# Shaping a minibinder against a NusG-like domain

The target is a NusG-like N-terminal domain-containing protein from Bacteroidota, possibly just one domain of it. Its site spans strands, loops and a helix, and mixes aromatic, aliphatic and polar side chains.

Target sequence: MSKSDSRYWTAFYTKPRNEKKVAERLSEQGFDIYCPTRTVIKQWSDRKKKVKEPVFNSYIFANVDELERQEILRDQGVASSVFWLKKPVVIRSYEIEAIREFLEDYPEAKAENINLKYGQELEISDGPLRGERGELIKRKGNRVILNILSLNYSLQAEISVLKVQEI

Starting binder, a helical protein of 87 residues: QESIEERARRIAENAYDQMNGSLISAFSIAQERLAEEFDVDMEDLFEALQAASQRAGEAEEALGPLSEEAIFERVFQGLLEKVERYQ

All structures and changes in binding here come from prediction, with no measurement behind them. Each trial mutates the best binder so far, called the reference.

## Trial 1: glutamine 31 to tryptophan, glutamine 50 to tyrosine

Problem: What happens when these glutamines, in helices 2 and 3, turn aromatic?

Solution: Predicted affinity falls sharply, and the reference stays. Gln31 normally hydrogen-bonds to target Tyr59, and Gln50 to the backbone of target Phe83. The variant cannot be placed reliably. Lost bonds or added bulk may be responsible, but neither mutation can be singled out.

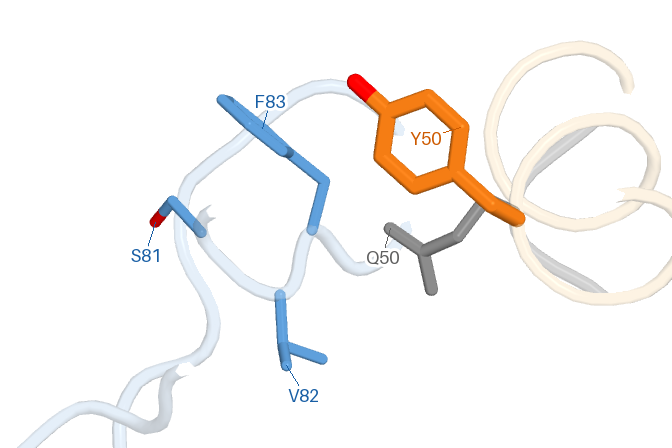
Glutamine 50 to tyrosine, overlaid on the reference pose, with the old side chain gray, the new one orange, and target Ser81, Val82 and Phe83 blue. Each close-up shows one of several predicted models, with close polar atoms joined by dashes; some don't hold up in repeat predictions, and the text doesn't count them.

## Trial 2: serine 53 to phenylalanine

Problem: How does a large ring fare at this position in helix 3?

Solution: It is predicted to impair binding severely. Ser53 sits against target Trp84 and hydrogen-bonds to the backbone of target Leu85. Phenylalanine cannot make that bond and probably lacks room. No dependable pose emerges, and serine stays.

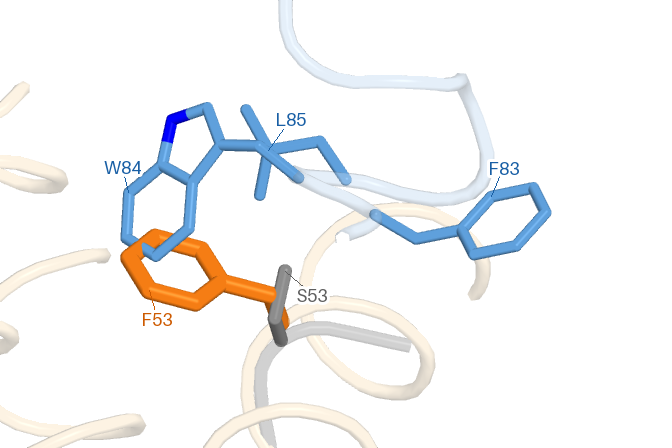
Serine 53 to phenylalanine, overlaid on the reference pose beside target Phe83, Trp84 and Leu85.

## Trial 3: phenylalanine 46 to arginine

Problem: What follows when a positive charge replaces this ring in helix 3?

Solution: Predicted affinity drops steeply, so the mutation is discarded. Phe46 rests on target Tyr13 and Val82, whereas the variant's placement is uncertain. This largely nonpolar patch likely offers little compensation for burying a charge.

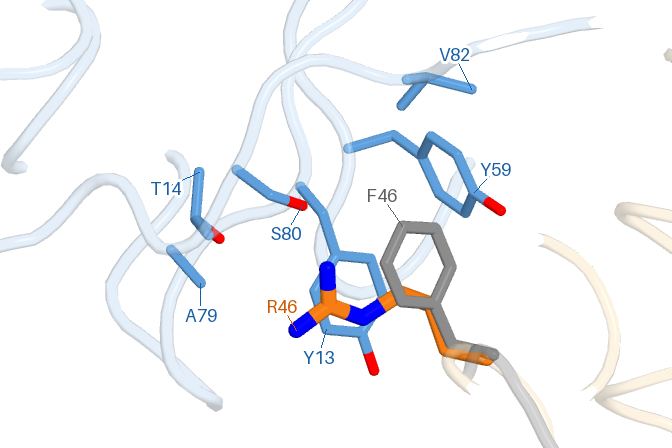
Phenylalanine 46 to arginine, overlaid on the reference pose near target Tyr13, Tyr59 and Val82.

## Trial 4: serine 28 to leucine

Problem: What does a larger, nonpolar side chain do here in helix 2?

Solution: Predicted affinity rises, and the variant becomes the reference. Ser28 touches target Tyr59, while Leu28 also reaches target Phe61 as the binder shifts. Leucine plausibly covers these rings better than a small hydroxyl-bearing residue can.

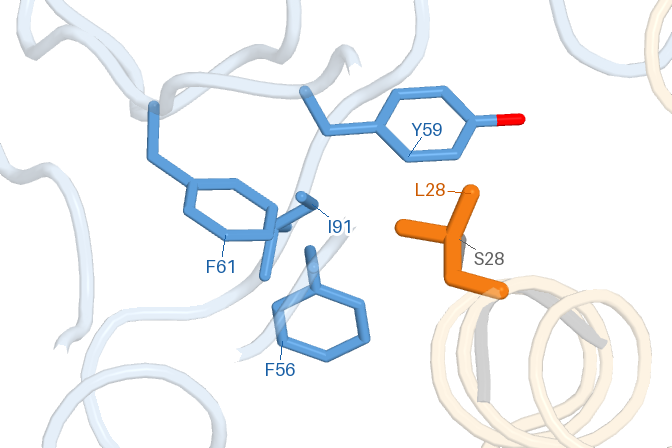
Serine 28 to leucine near target Tyr59 and Phe61, with the old binder overlaid on the new pose.

## Trial 5: phenylalanine 27 to tyrosine

Problem: Does adding a hydroxyl to this ring in helix 2 matter?

Solution: Predicted affinity holds about level, and phenylalanine stays. Phe27 lies against target Trp84, which Tyr27 only grazes. Other binder residues also cover that tryptophan, perhaps cushioning the loss.

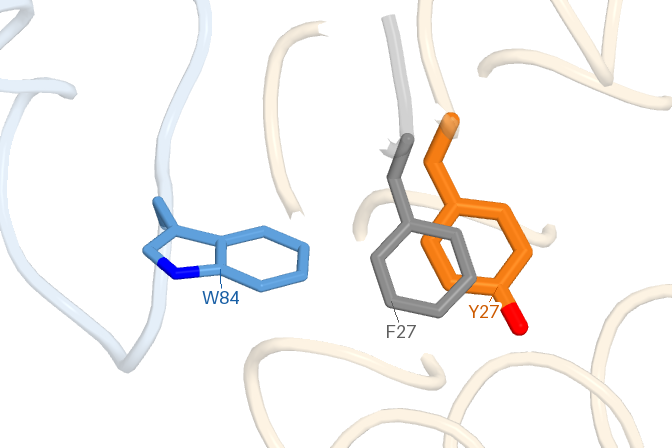
Phenylalanine 27 to tyrosine beside target Trp84.

## Trial 6: isoleucine 29 to glutamine

Problem: What if this position in helix 2 becomes polar?

Solution: The mutation is predicted to impair binding greatly and is dropped. Ile29 presses on target Phe56; with glutamine, no trustworthy arrangement appears. An amide that favors water is probably a poor cover for that ring.

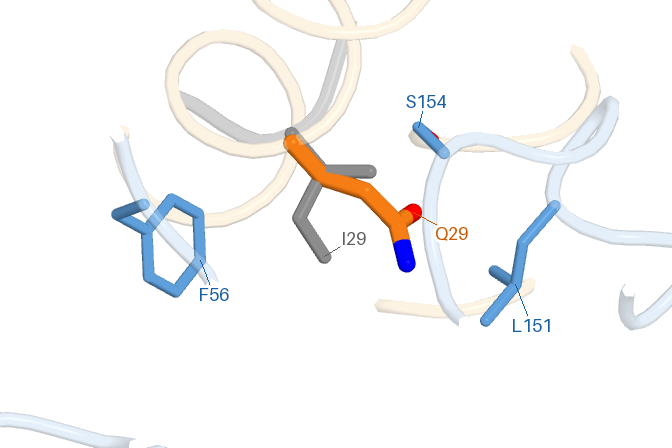
Isoleucine 29 to glutamine, overlaid on the reference pose near target Phe56, Leu151 and Ser154.

## Trial 7: glutamate 60 to methionine

Problem: How does a flexible, nonpolar chain compare with this acid in helix 3?

Solution: Predicted binding is essentially unchanged, so the reference stands. Glu60 merely brushes target Leu85. Met60 settles against it, and binder Met19 gains contact with target Ala98. The contacts do not explain why no benefit follows.

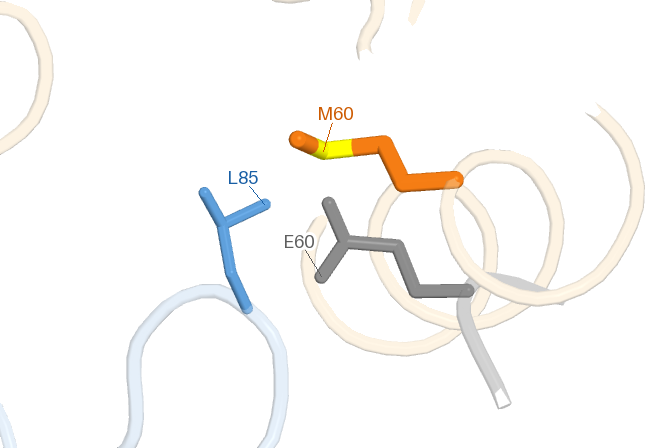
Glutamate 60 to methionine beside target Leu85.

## Trial 8: glutamate 43 to methionine

Problem: What does the same exchange do earlier in helix 3?

Solution: Predicted affinity hardly moves, and glutamate remains. Glu43 skims target Tyr13 and Pro16, while Met43 leans on Tyr13 and hydrogen-bonds to it through the binder's backbone. Such a bond needs no particular side chain, so methionine may add little.

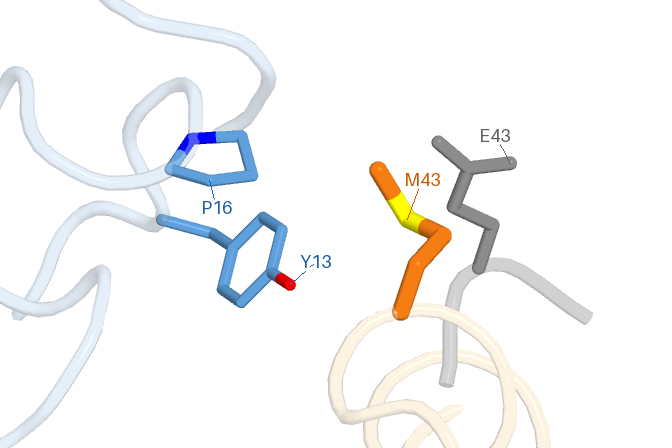
Glutamate 43 to methionine beside target Tyr13 and Pro16.

## Trial 9: isoleucine 24 to tyrosine, glycine 57 to methionine

Problem: What comes of enlarging these residues in helices 2 and 3 together?

Solution: A large fall in predicted affinity rules the pair out. Ile24 nestles against target Trp84 and Val89, and Gly57 lies just within reach of target Leu85 and Lys86. The variant has no reliable pose. Crowding at either position could be the cause.

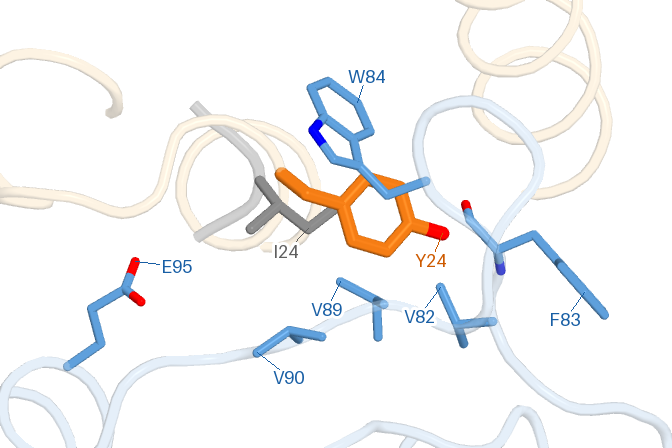
Isoleucine 24 to tyrosine, overlaid on the reference pose near target Trp84, Val89 and Val90.

## Trial 10: leucine 28 to phenylalanine

Problem: How does a ring compare with the leucine adopted in helix 2?

Solution: The two are predicted to bind about equally, and leucine stays. In a shifted pose, Phe28 keeps leucine's contacts with target Tyr59 and Phe61 and adds target Ala11 and Ile91. Leucine may already supply most of the useful hydrophobic burial.

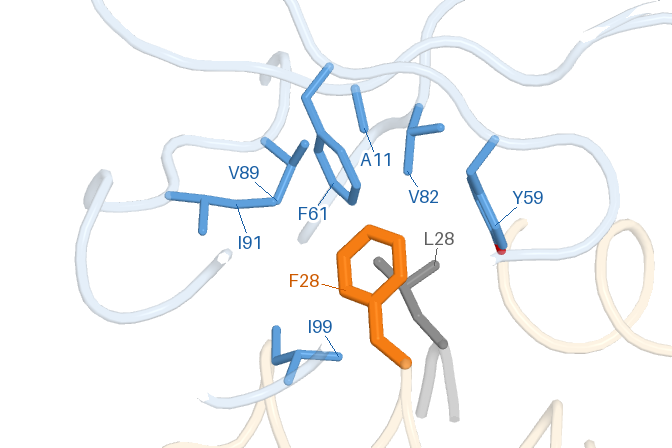
Leucine 28 to phenylalanine among target Ala11, Tyr59, Phe61 and Ile91.

## Trial 11: serine 25 to leucine

Problem: What happens when this serine in helix 2 turns hydrophobic?

Solution: The mutation is predicted to improve binding greatly and joins the reference. Ser25 hydrogen-bonds to target Glu95. Leu25 gives up that bond and, as the binder repositions, fits against target Phe56, Phe61, Glu95 and Ile99. Burying this mostly nonpolar surface likely outweighs a bond that water can replace.

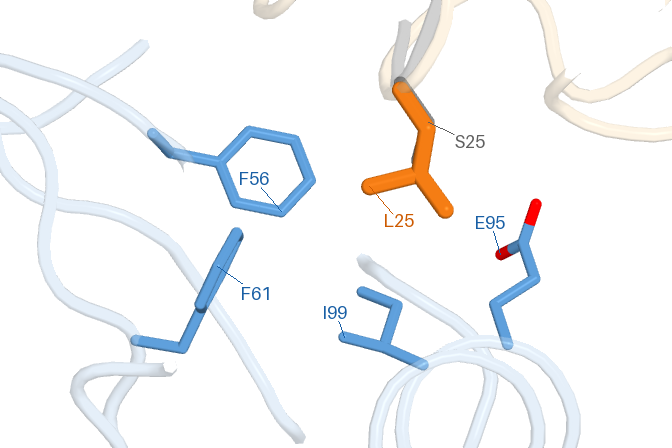
Serine 25 to leucine among target Phe56, Phe61, Glu95 and Ile99, with the old binder overlaid on the new pose.

## Trial 12: glutamine 50 to valine

Problem: How does a short, branched side chain fare here in helix 3?

Solution: Predicted affinity is much the same, and glutamine is retained. Gln50 touches target Phe83 and bonds to its backbone, whereas Val50 has no lasting target contact. Binder Gln18 and Met19 meanwhile reach target Phe102. Either they compensate, or the lost bond contributes little.

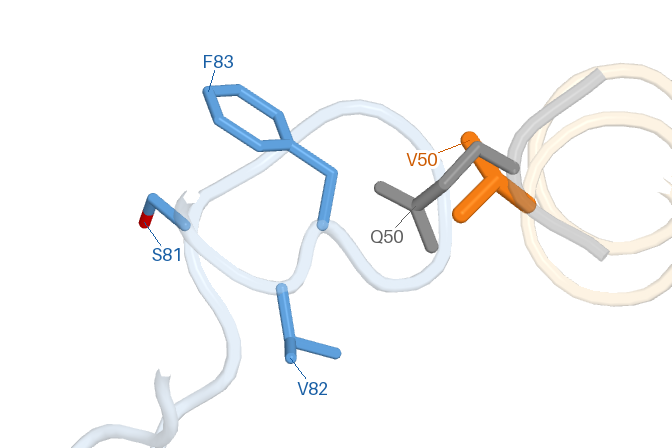
Glutamine 50 to valine near target Ser81, Val82 and Phe83.

## Trial 13: isoleucine 24 to glutamine

Problem: What does an amide do at this position in helix 2?

Solution: Predicted affinity falls, so isoleucine stays. Gln24 preserves the contacts with target Trp84 and Val89 and adds a hydrogen bond to the backbone of target Val90, in an altered pose. That bond may not repay the cost of stripping water from the amide.

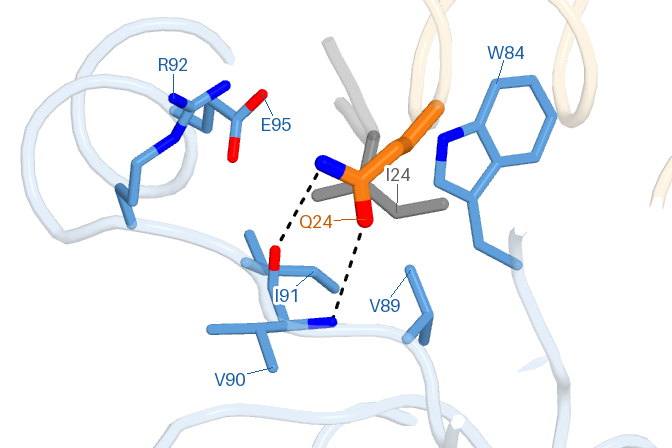
Isoleucine 24 to glutamine near target Trp84, Val89 and Val90.

## Trial 14: glutamate 32 to asparagine, leucine 49 to phenylalanine

Problem: What results from a shorter, neutral residue in helix 2 and a ring in helix 3?

Solution: Together they are predicted to improve binding, and both enter the reference. Glu32 touches and hydrogen-bonds to target Asn57; Asn32 stays against it and bonds to its backbone. Phe49 meets target Trp84, which Leu49 scarcely reaches. Binder Met19 also gains target Phe56 and Phe102, and binder Ile24 gains target Ile91. Closer packing may explain the rise, but neither mutation is tested alone.

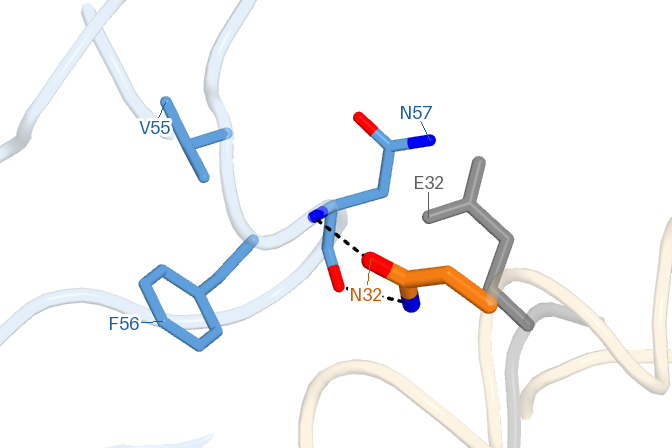
Glutamate 32 to asparagine beside target Val55, Phe56 and Asn57.

## Trial 15: glutamine 18 to methionine, isoleucine 29 to phenylalanine

Problem: What if helix 1 loses an amide while helix 2 gains a ring?

Solution: Predicted binding shows little change, and the reference holds. Gln18 contacts target Phe102, whereas Met18 meets target Tyr106, Glu112 and Arg139. Phe29 keeps isoleucine's contacts with target Val55 and Phe56 and adds target Phe102 and Glu112. Binder Arg33 forms a salt bridge with that glutamate, but binder Ile24 loses target Ile91. Gains and losses may cancel.

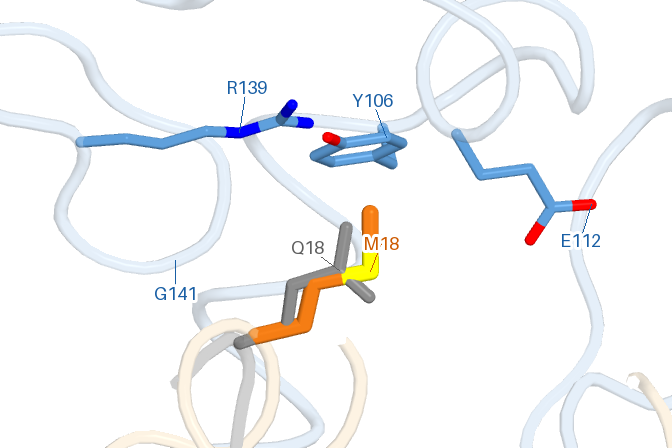
Glutamine 18 to methionine near target Tyr106, Glu112 and Arg139, with the old binder overlaid on the new pose.

## The best design and what the target favors

The best design is that of trial 14, carrying serine 25 to leucine, serine 28 to leucine, glutamate 32 to asparagine and leucine 49 to phenylalanine. It is predicted to bind far better than the start, through a confidently modelled interface.

Final sequence: QESIEERARRIAENAYDQMNGSLILAFLIAQNRLAEEFDVDMEDLFEAFQAASQRAGEAEEALGPLSEEAIFERVFQGLLEKVERYQ

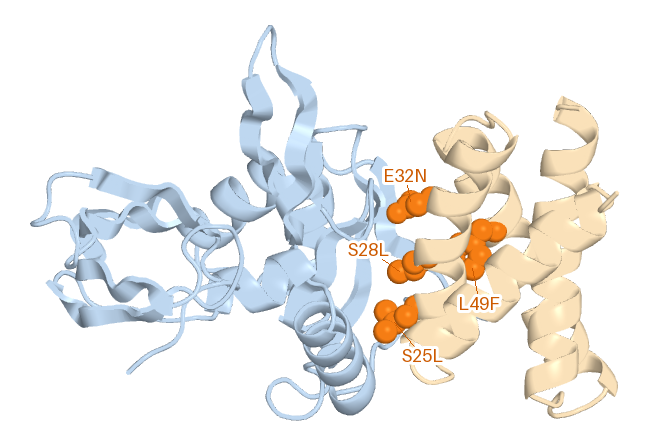
The final complex, with the target pale blue, the binder pale orange and the mutated side chains as orange spheres.

The predictions favor a hydrophobic face on binder helix 2. Leu25, Leu28 and Ile29 cover the target's aromatic patch of Phe56, Tyr59 and Phe61, while aliphatic Ile24 meets target Trp84, Val89 and Ile91. In binder helix 3, they favor a ring at 46, against target Tyr13, and a small hydrogen-bonding residue at 53, beside target Trp84 and Leu85. Binder Asn32 and Phe49 are favored as a pair.

Binder positions 27, 43, 50 and 60 each tolerate an alternative, and extra contacts alone do not ensure higher predicted affinity. The predictions argue against polar amides at 24 or 29, a positive charge at 46 and a bulky ring at 53, as well as the paired enlargements at 31 and 50 or at 24 and 57.